# Substitutions in a minibinder for leucine-responsive regulatory protein

The target is leucine-responsive regulatory protein from Pseudomonadota.

Target sequence: MSRLSLDDRDIAILSVLSREGRITKTALAERVNLSPTPCWERLRKLERAGLIRGYRADVSLTQLGPHVTVFVTVELESHRAESFQAFERAVAEYEEVVACWAIGGGYDYLMQVVTRDVASYQALVDAMLTARIGLARYFTYIVTKEVKSTVPPFDLLHAAAARD

Starting binder sequence: GEVRLYRAELEIKAKDSDKSKILNVEYFANEGSDKHLLNIEGEVFDKDGKLKSLDGAYFATFDKDERAFNFKDMKGIKYIAKVLKSEQ

All structures and binding outcomes here are computed predictions, not measurements.

## Around the target strand at Y138 to T140

What does the binder substitution I40V do to the starting design?

Predicted affinity stays about the same, so the starting design remains the parent, the best design so far on which each round builds. Isoleucine and valine both only graze target F139, so removing a methyl group probably costs the interface little.

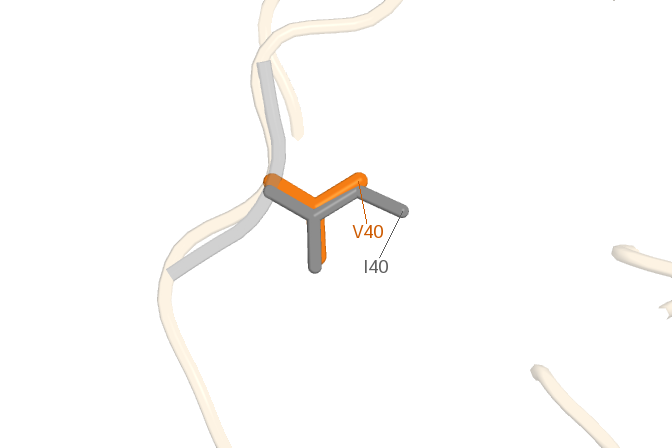
Close-up of I40V, old side chain gray and new one orange, with no target residue (blue in other close-ups) near enough to draw. In every panel, a dashed line is a polar contact in that particular model; the discussion ignores those that don't recur across predictions.

How does the design respond to M74Q, in a binder loop?

Predicted affinity holds level, and the parent stays. Methionine rests against target L129 and Y138, whereas the more polar glutamine only brushes these and A136. This hydrophobic contact appears to contribute little.

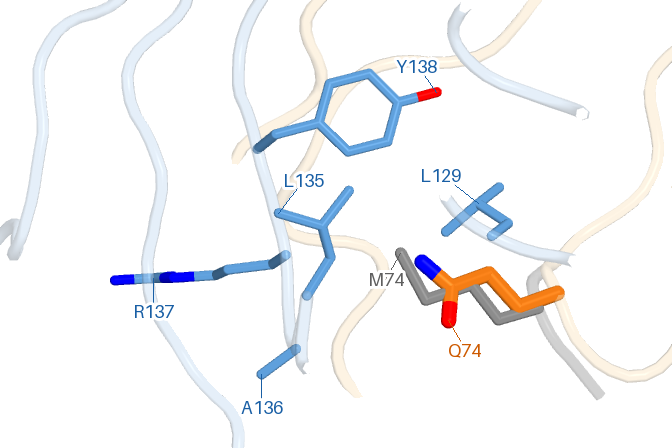
M74Q with target L129, L135, A136, R137 and Y138.

What follows from A57G, in binder strand 6?

There is no clear change in predicted affinity, and alanine is kept. Glycine preserves the backbone-to-backbone hydrogen bond with target Y138 but gives up alanine's packing against Y138 and F139, and binder M74 stops packing against Y138 too. The methyl group seems dispensable while the backbones stay paired.

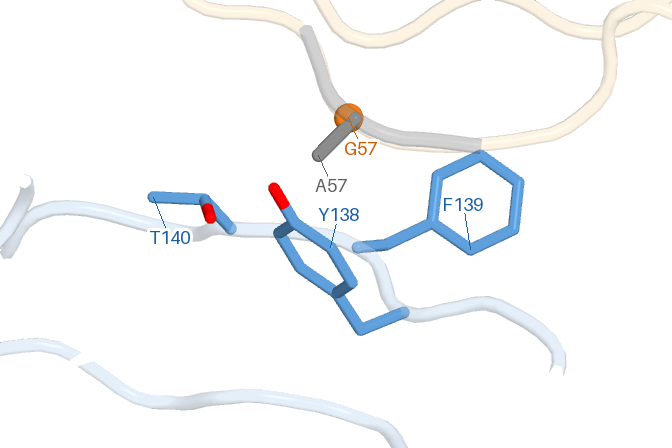
A57G with target Y138, F139 and T140.

And A57F, at the same position?

Predicted affinity falls, so the parent stands. Alanine sits against target Y138 and F139, but the phenylalanine variant cannot be placed reliably on the target. A plausible inference is that the paired backbones leave too little room for a ring.

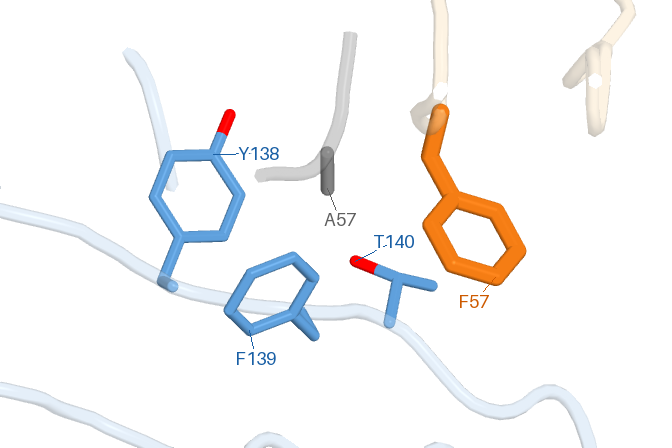
A57F with target Y138, F139 and T140.

What does A57S do there?

Predicted affinity rises, and this variant becomes the parent. Serine keeps the backbone bond and packing with target Y138 and adds hydrogen bonds to the backbone and side chain of target T140. Packing against target F139 passes from this position to binder D55. A hydroxyl on a small side chain probably finds polar partners without crowding the strands.

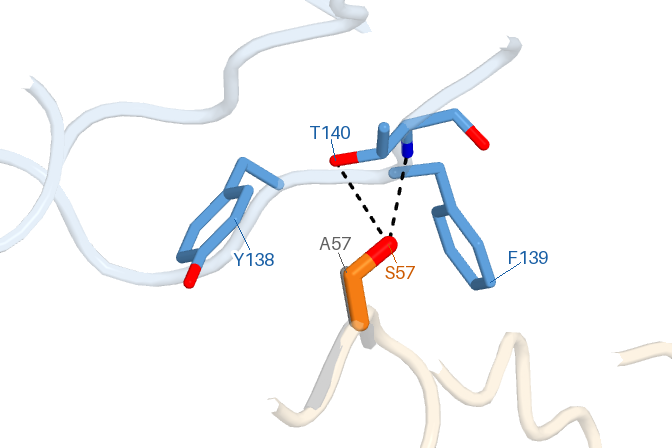
A57S with target Y138, F139 and T140.

## The target helix at V118 and the neighboring strand

How does N30Q, in binder strand 2, compare with the new parent?

It raises predicted affinity and is carried forward. Asparagine simply lies against target V118, while glutamine also reaches target D117 and hydrogen bonds to the V118 backbone. The extra methylene likely brings the amide within bonding distance.

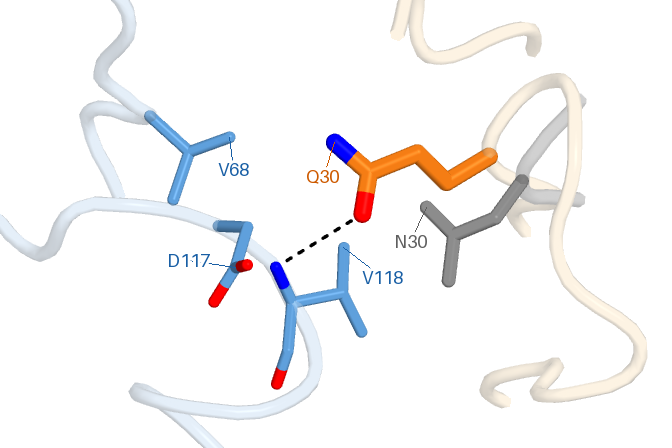
N30Q with target V68, D117 and V118.

What happens when G56L and S57K enter strand 6 together?

Predicted affinity falls sharply, and neither is kept. In the parent, G56 skims target Y138 and F139 while S57 bonds to target T140. The variant has no dependable bound structure. Crowding beside the target strand is a reasonable guess, but this round cannot separate the two substitutions.

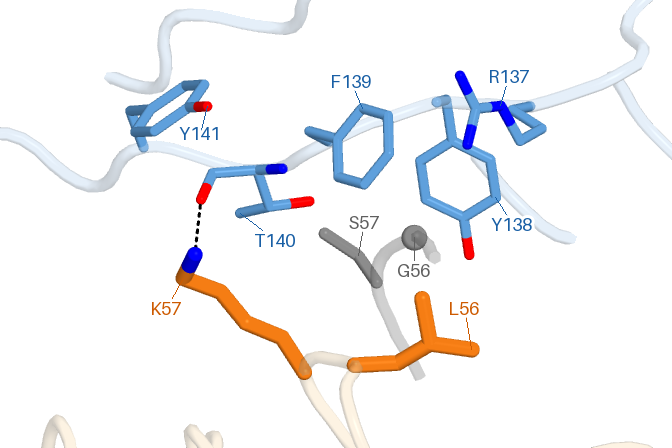
G56L and S57K with target R137 through Y141.

What is the effect of L37I, in binder strand 3?

Predicted affinity rises, and I37 joins the parent. Isoleucine retains leucine's contacts with target Y121 and T140 and adds V118, while binder S57 now packs against target F139. The two side chains are equal in size, so branching nearer the backbone probably suits the shape of this site between helix and strand.

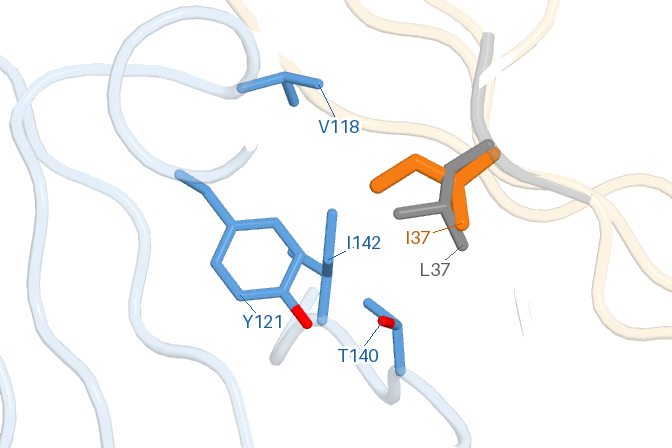
L37I with target V118, Y121, T140 and I142.

## Binder strands 2 and 3 and the adjoining loops

How do F28S, in strand 2, and E41F, in a loop, fare as a pair?

Predicted affinity falls, and the parent is retained. The F28 ring covers target Y141 and I142, whereas serine hardly reaches I142. F41 lies against target F139, as glutamate does. Elsewhere, binder L5 gains contact with target T144 and binder I37 with target I142, while binder N39 loses its packing against F139. Losing the ring at 28 may explain the fall, though neither substitution is tested alone.

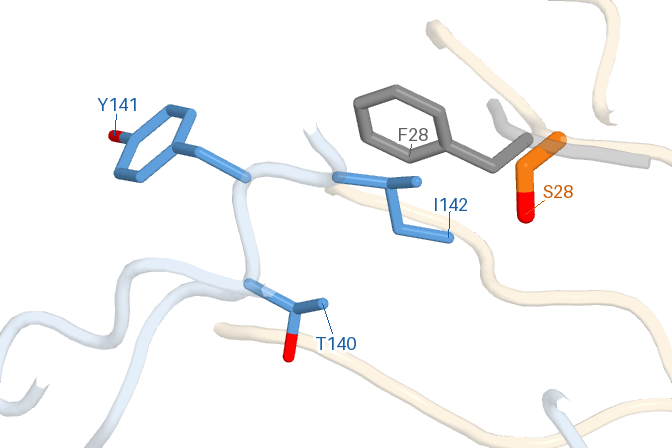
F28S with target T140, Y141 and I142.

What about N24T, in strand 2, together with the loop substitution D34G?

Predicted affinity is essentially unchanged, and the pair is left behind. Neither position touches the target consistently, before or after. Binder K35 gains a hydrogen bond to target Q122, which shows that an added bond need not improve the prediction.

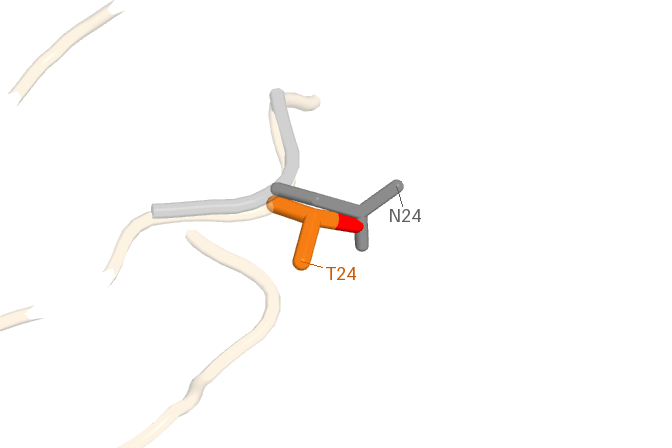
N24T, with no target residue near enough to draw.

What comes of combining F28Y with K35L, in strand 3?

Predicted affinity rises, and both pass into the parent. Tyrosine keeps the ring against target Y141 and I142 and adds a hydrogen bond to the I142 backbone. Lysine at 35 packs against only target A119, while leucine also meets V118 and Q122. The new hydroxyl, the broader hydrophobic cover on the helix, or both could be responsible.

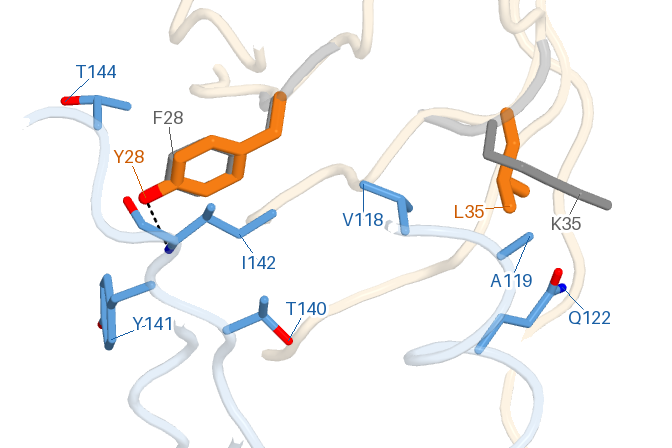
F28Y and K35L with target V118, A119, Q122, T140, Y141, I142 and T144.

Where does I37Y take this parent?

Predicted affinity falls steeply, so isoleucine stays. Tyrosine keeps the contacts with target V118, Y121 and T140 and even adds Q122. However, binder L35 loses its packing against V118, binder F59 loses Y121, and binder S57 loses its bond to the T140 side chain. The large ring seems to make room for itself at its neighbors' expense.

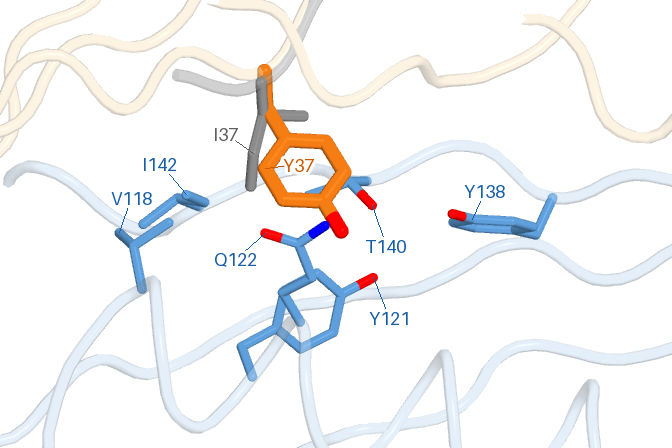
I37Y with target V118, Y121, Q122, Y138, T140 and I142.

## Binder positions facing the target strand and helix

Does I40L, in strand 3, alter the prediction?

Predicted affinity barely moves, and the parent keeps I40. Leucine, like isoleucine and valine, makes only glancing contact with target F139. These similar side chains appear interchangeable here.

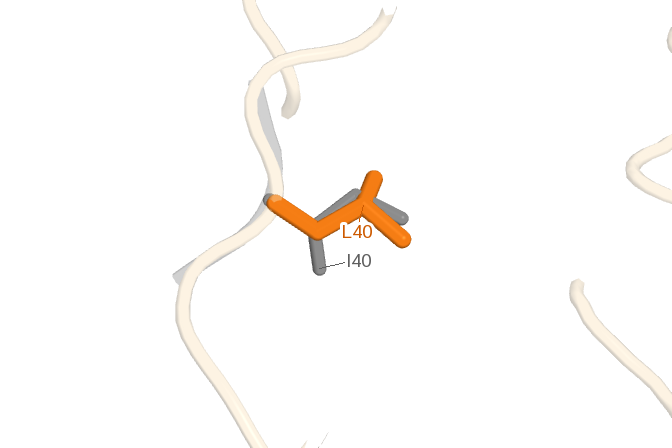
I40L, with no target residue near enough to draw.

What does F59A do in strand 6?

Predicted affinity remains about level, and F59 is retained. Phenylalanine spans target Y121, Q122 and V125. Alanine touches only Q122, and binder I37 also loses contact with Y121. The contacts do not explain why this much packing can go at so little cost.

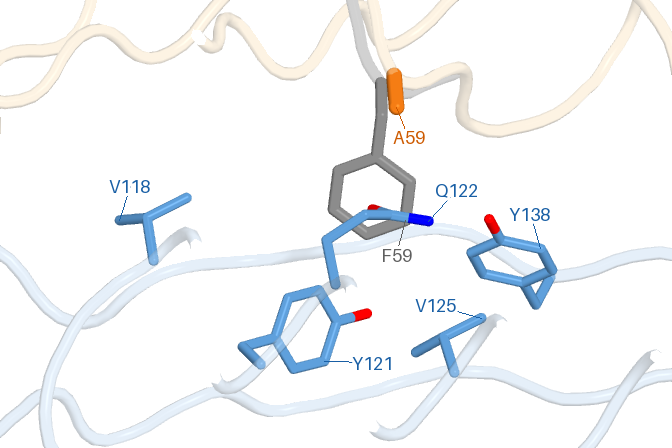
F59A with target V118, Y121, Q122, V125 and Y138.

How does the binder take N39Y, in strand 3, along with G56M?

The result is a large fall in predicted affinity, and both are dropped. Asparagine packs against target F139 and hydrogen bonds to the T140 backbone. Tyrosine keeps F139 but trades that bond for packing and a hydrogen bond with target Y141. Methionine presses on target R137 and Y138, which glycine only skims, while binder D55 loses its packing and salt bridge with R137 and binder S57 loses its packing against Y138. Added bulk at either position could be displacing useful interactions.

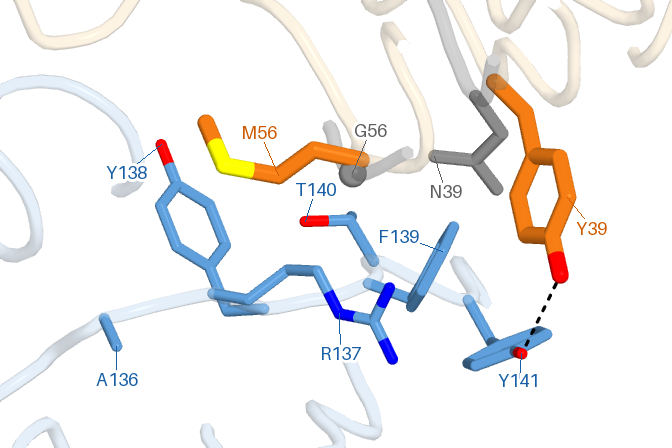
N39Y and G56M with target A136 through Y141.

What results from Y28K together with S57Y?

Predicted affinity falls far below that of the parent, which stays. No trustworthy binding arrangement emerges, so there are no new contacts to inspect. The pair removes both the ring lying on target Y141 and I142 and the serine bonded to target T140, and either loss could matter.

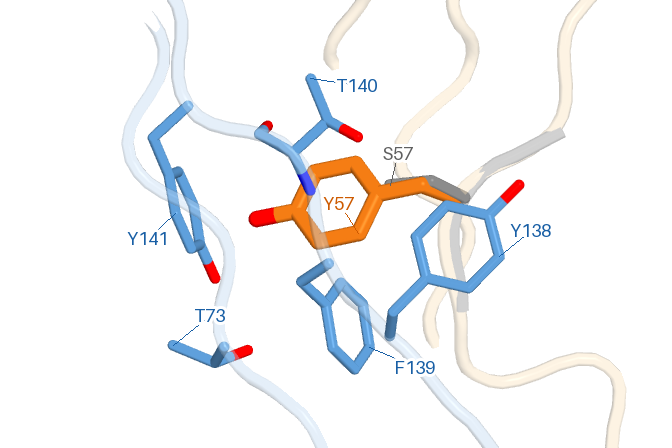
S57Y, with the variant laid onto the parent's pose, beside target T73 and Y138 through Y141.

And what does S57Y do alone?

Again predicted affinity falls sharply, and serine is kept. The variant has no well-defined placement on the target, so this substitution is enough for a large fall without Y28K. With glycine and alanine tolerated, serine favored and phenylalanine disfavored, the space beside target Y138 to T140 probably admits only small side chains.

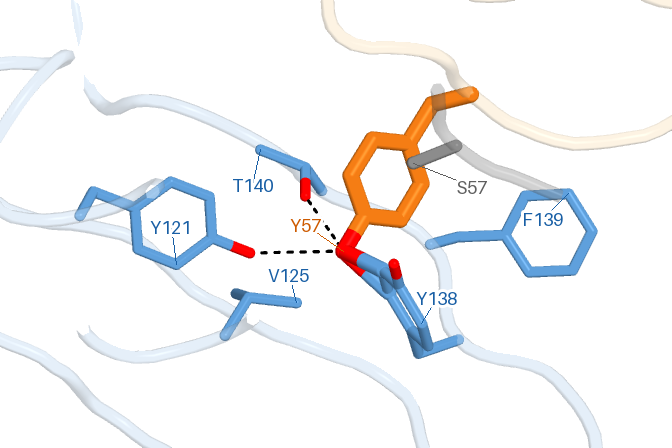
S57Y with target Y121, V125, Y138, F139 and T140.

What is the effect of N39L?

Predicted affinity falls, and asparagine stays. Leucine packs against target Y141 instead of F139 and has no amide to bond with the target T140 backbone. Binder S57 gains packing against T140 but loses its bond to that side chain, and binder M74 loses its packing against target A136. Since leucine is close to asparagine in size, the polar group is likely what matters.

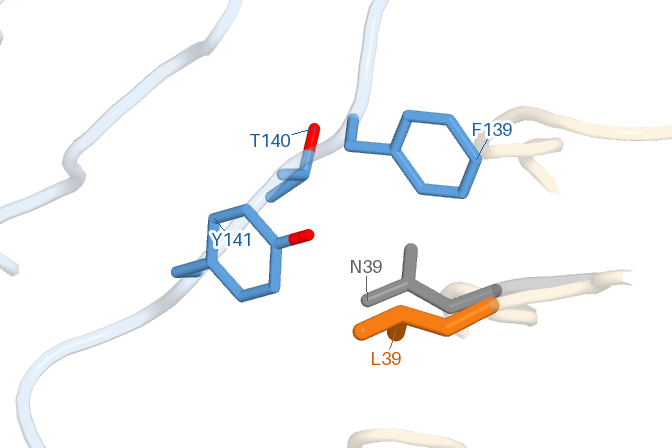
N39L with target F139, T140 and Y141.

## The interface as a whole

The best design of the series carries F28Y, N30Q, K35L, L37I and A57S. Its predicted affinity is far above that of the start, and its interface is modelled with confidence.

Final binder sequence: GEVRLYRAELEIKAKDSDKSKILNVEYYAQEGSDLHILNIEGEVFDKDGKLKSLDGSYFATFDKDERAFNFKDMKGIKYIAKVLKSEQ

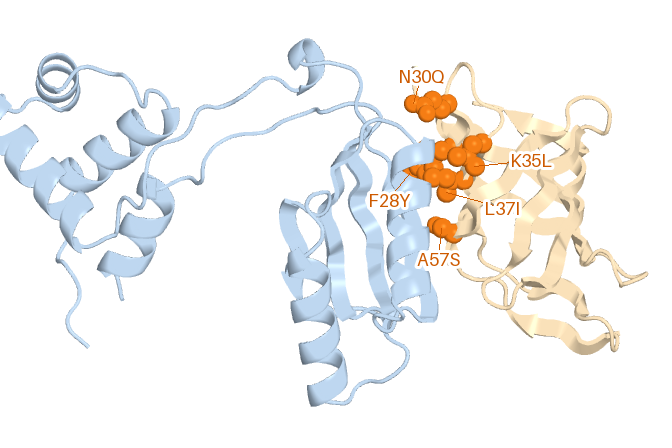
The final complex, target pale blue and binder pale orange, with side chains that differ from the start as orange spheres.

Along the target strand, the predictions favor close backbone pairing supported by small polar side chains. Serine at binder position 57 pairs with target Y138 and bonds to T140, and asparagine at 39 also bonds to the T140 backbone. Binder D55 forms a salt bridge with target R137, though its value is not tested alone.

Toward the target helix, they favor glutamine at binder position 30, long enough to reach the target V118 backbone, and a compact, branched isoleucine at 37. Tyrosine at 28, over target Y141 and I142, and leucine at 35, against the helix, are favored as a pair. Binder positions 24, 34, 40, 59 and 74 tolerate the substitutions tried.

The predictions disfavor aromatic rings at binder position 57, tyrosine at 37 and leucine at 39. Enlarging G56 or removing the ring at 28 also looks risky, although that evidence comes only from paired substitutions.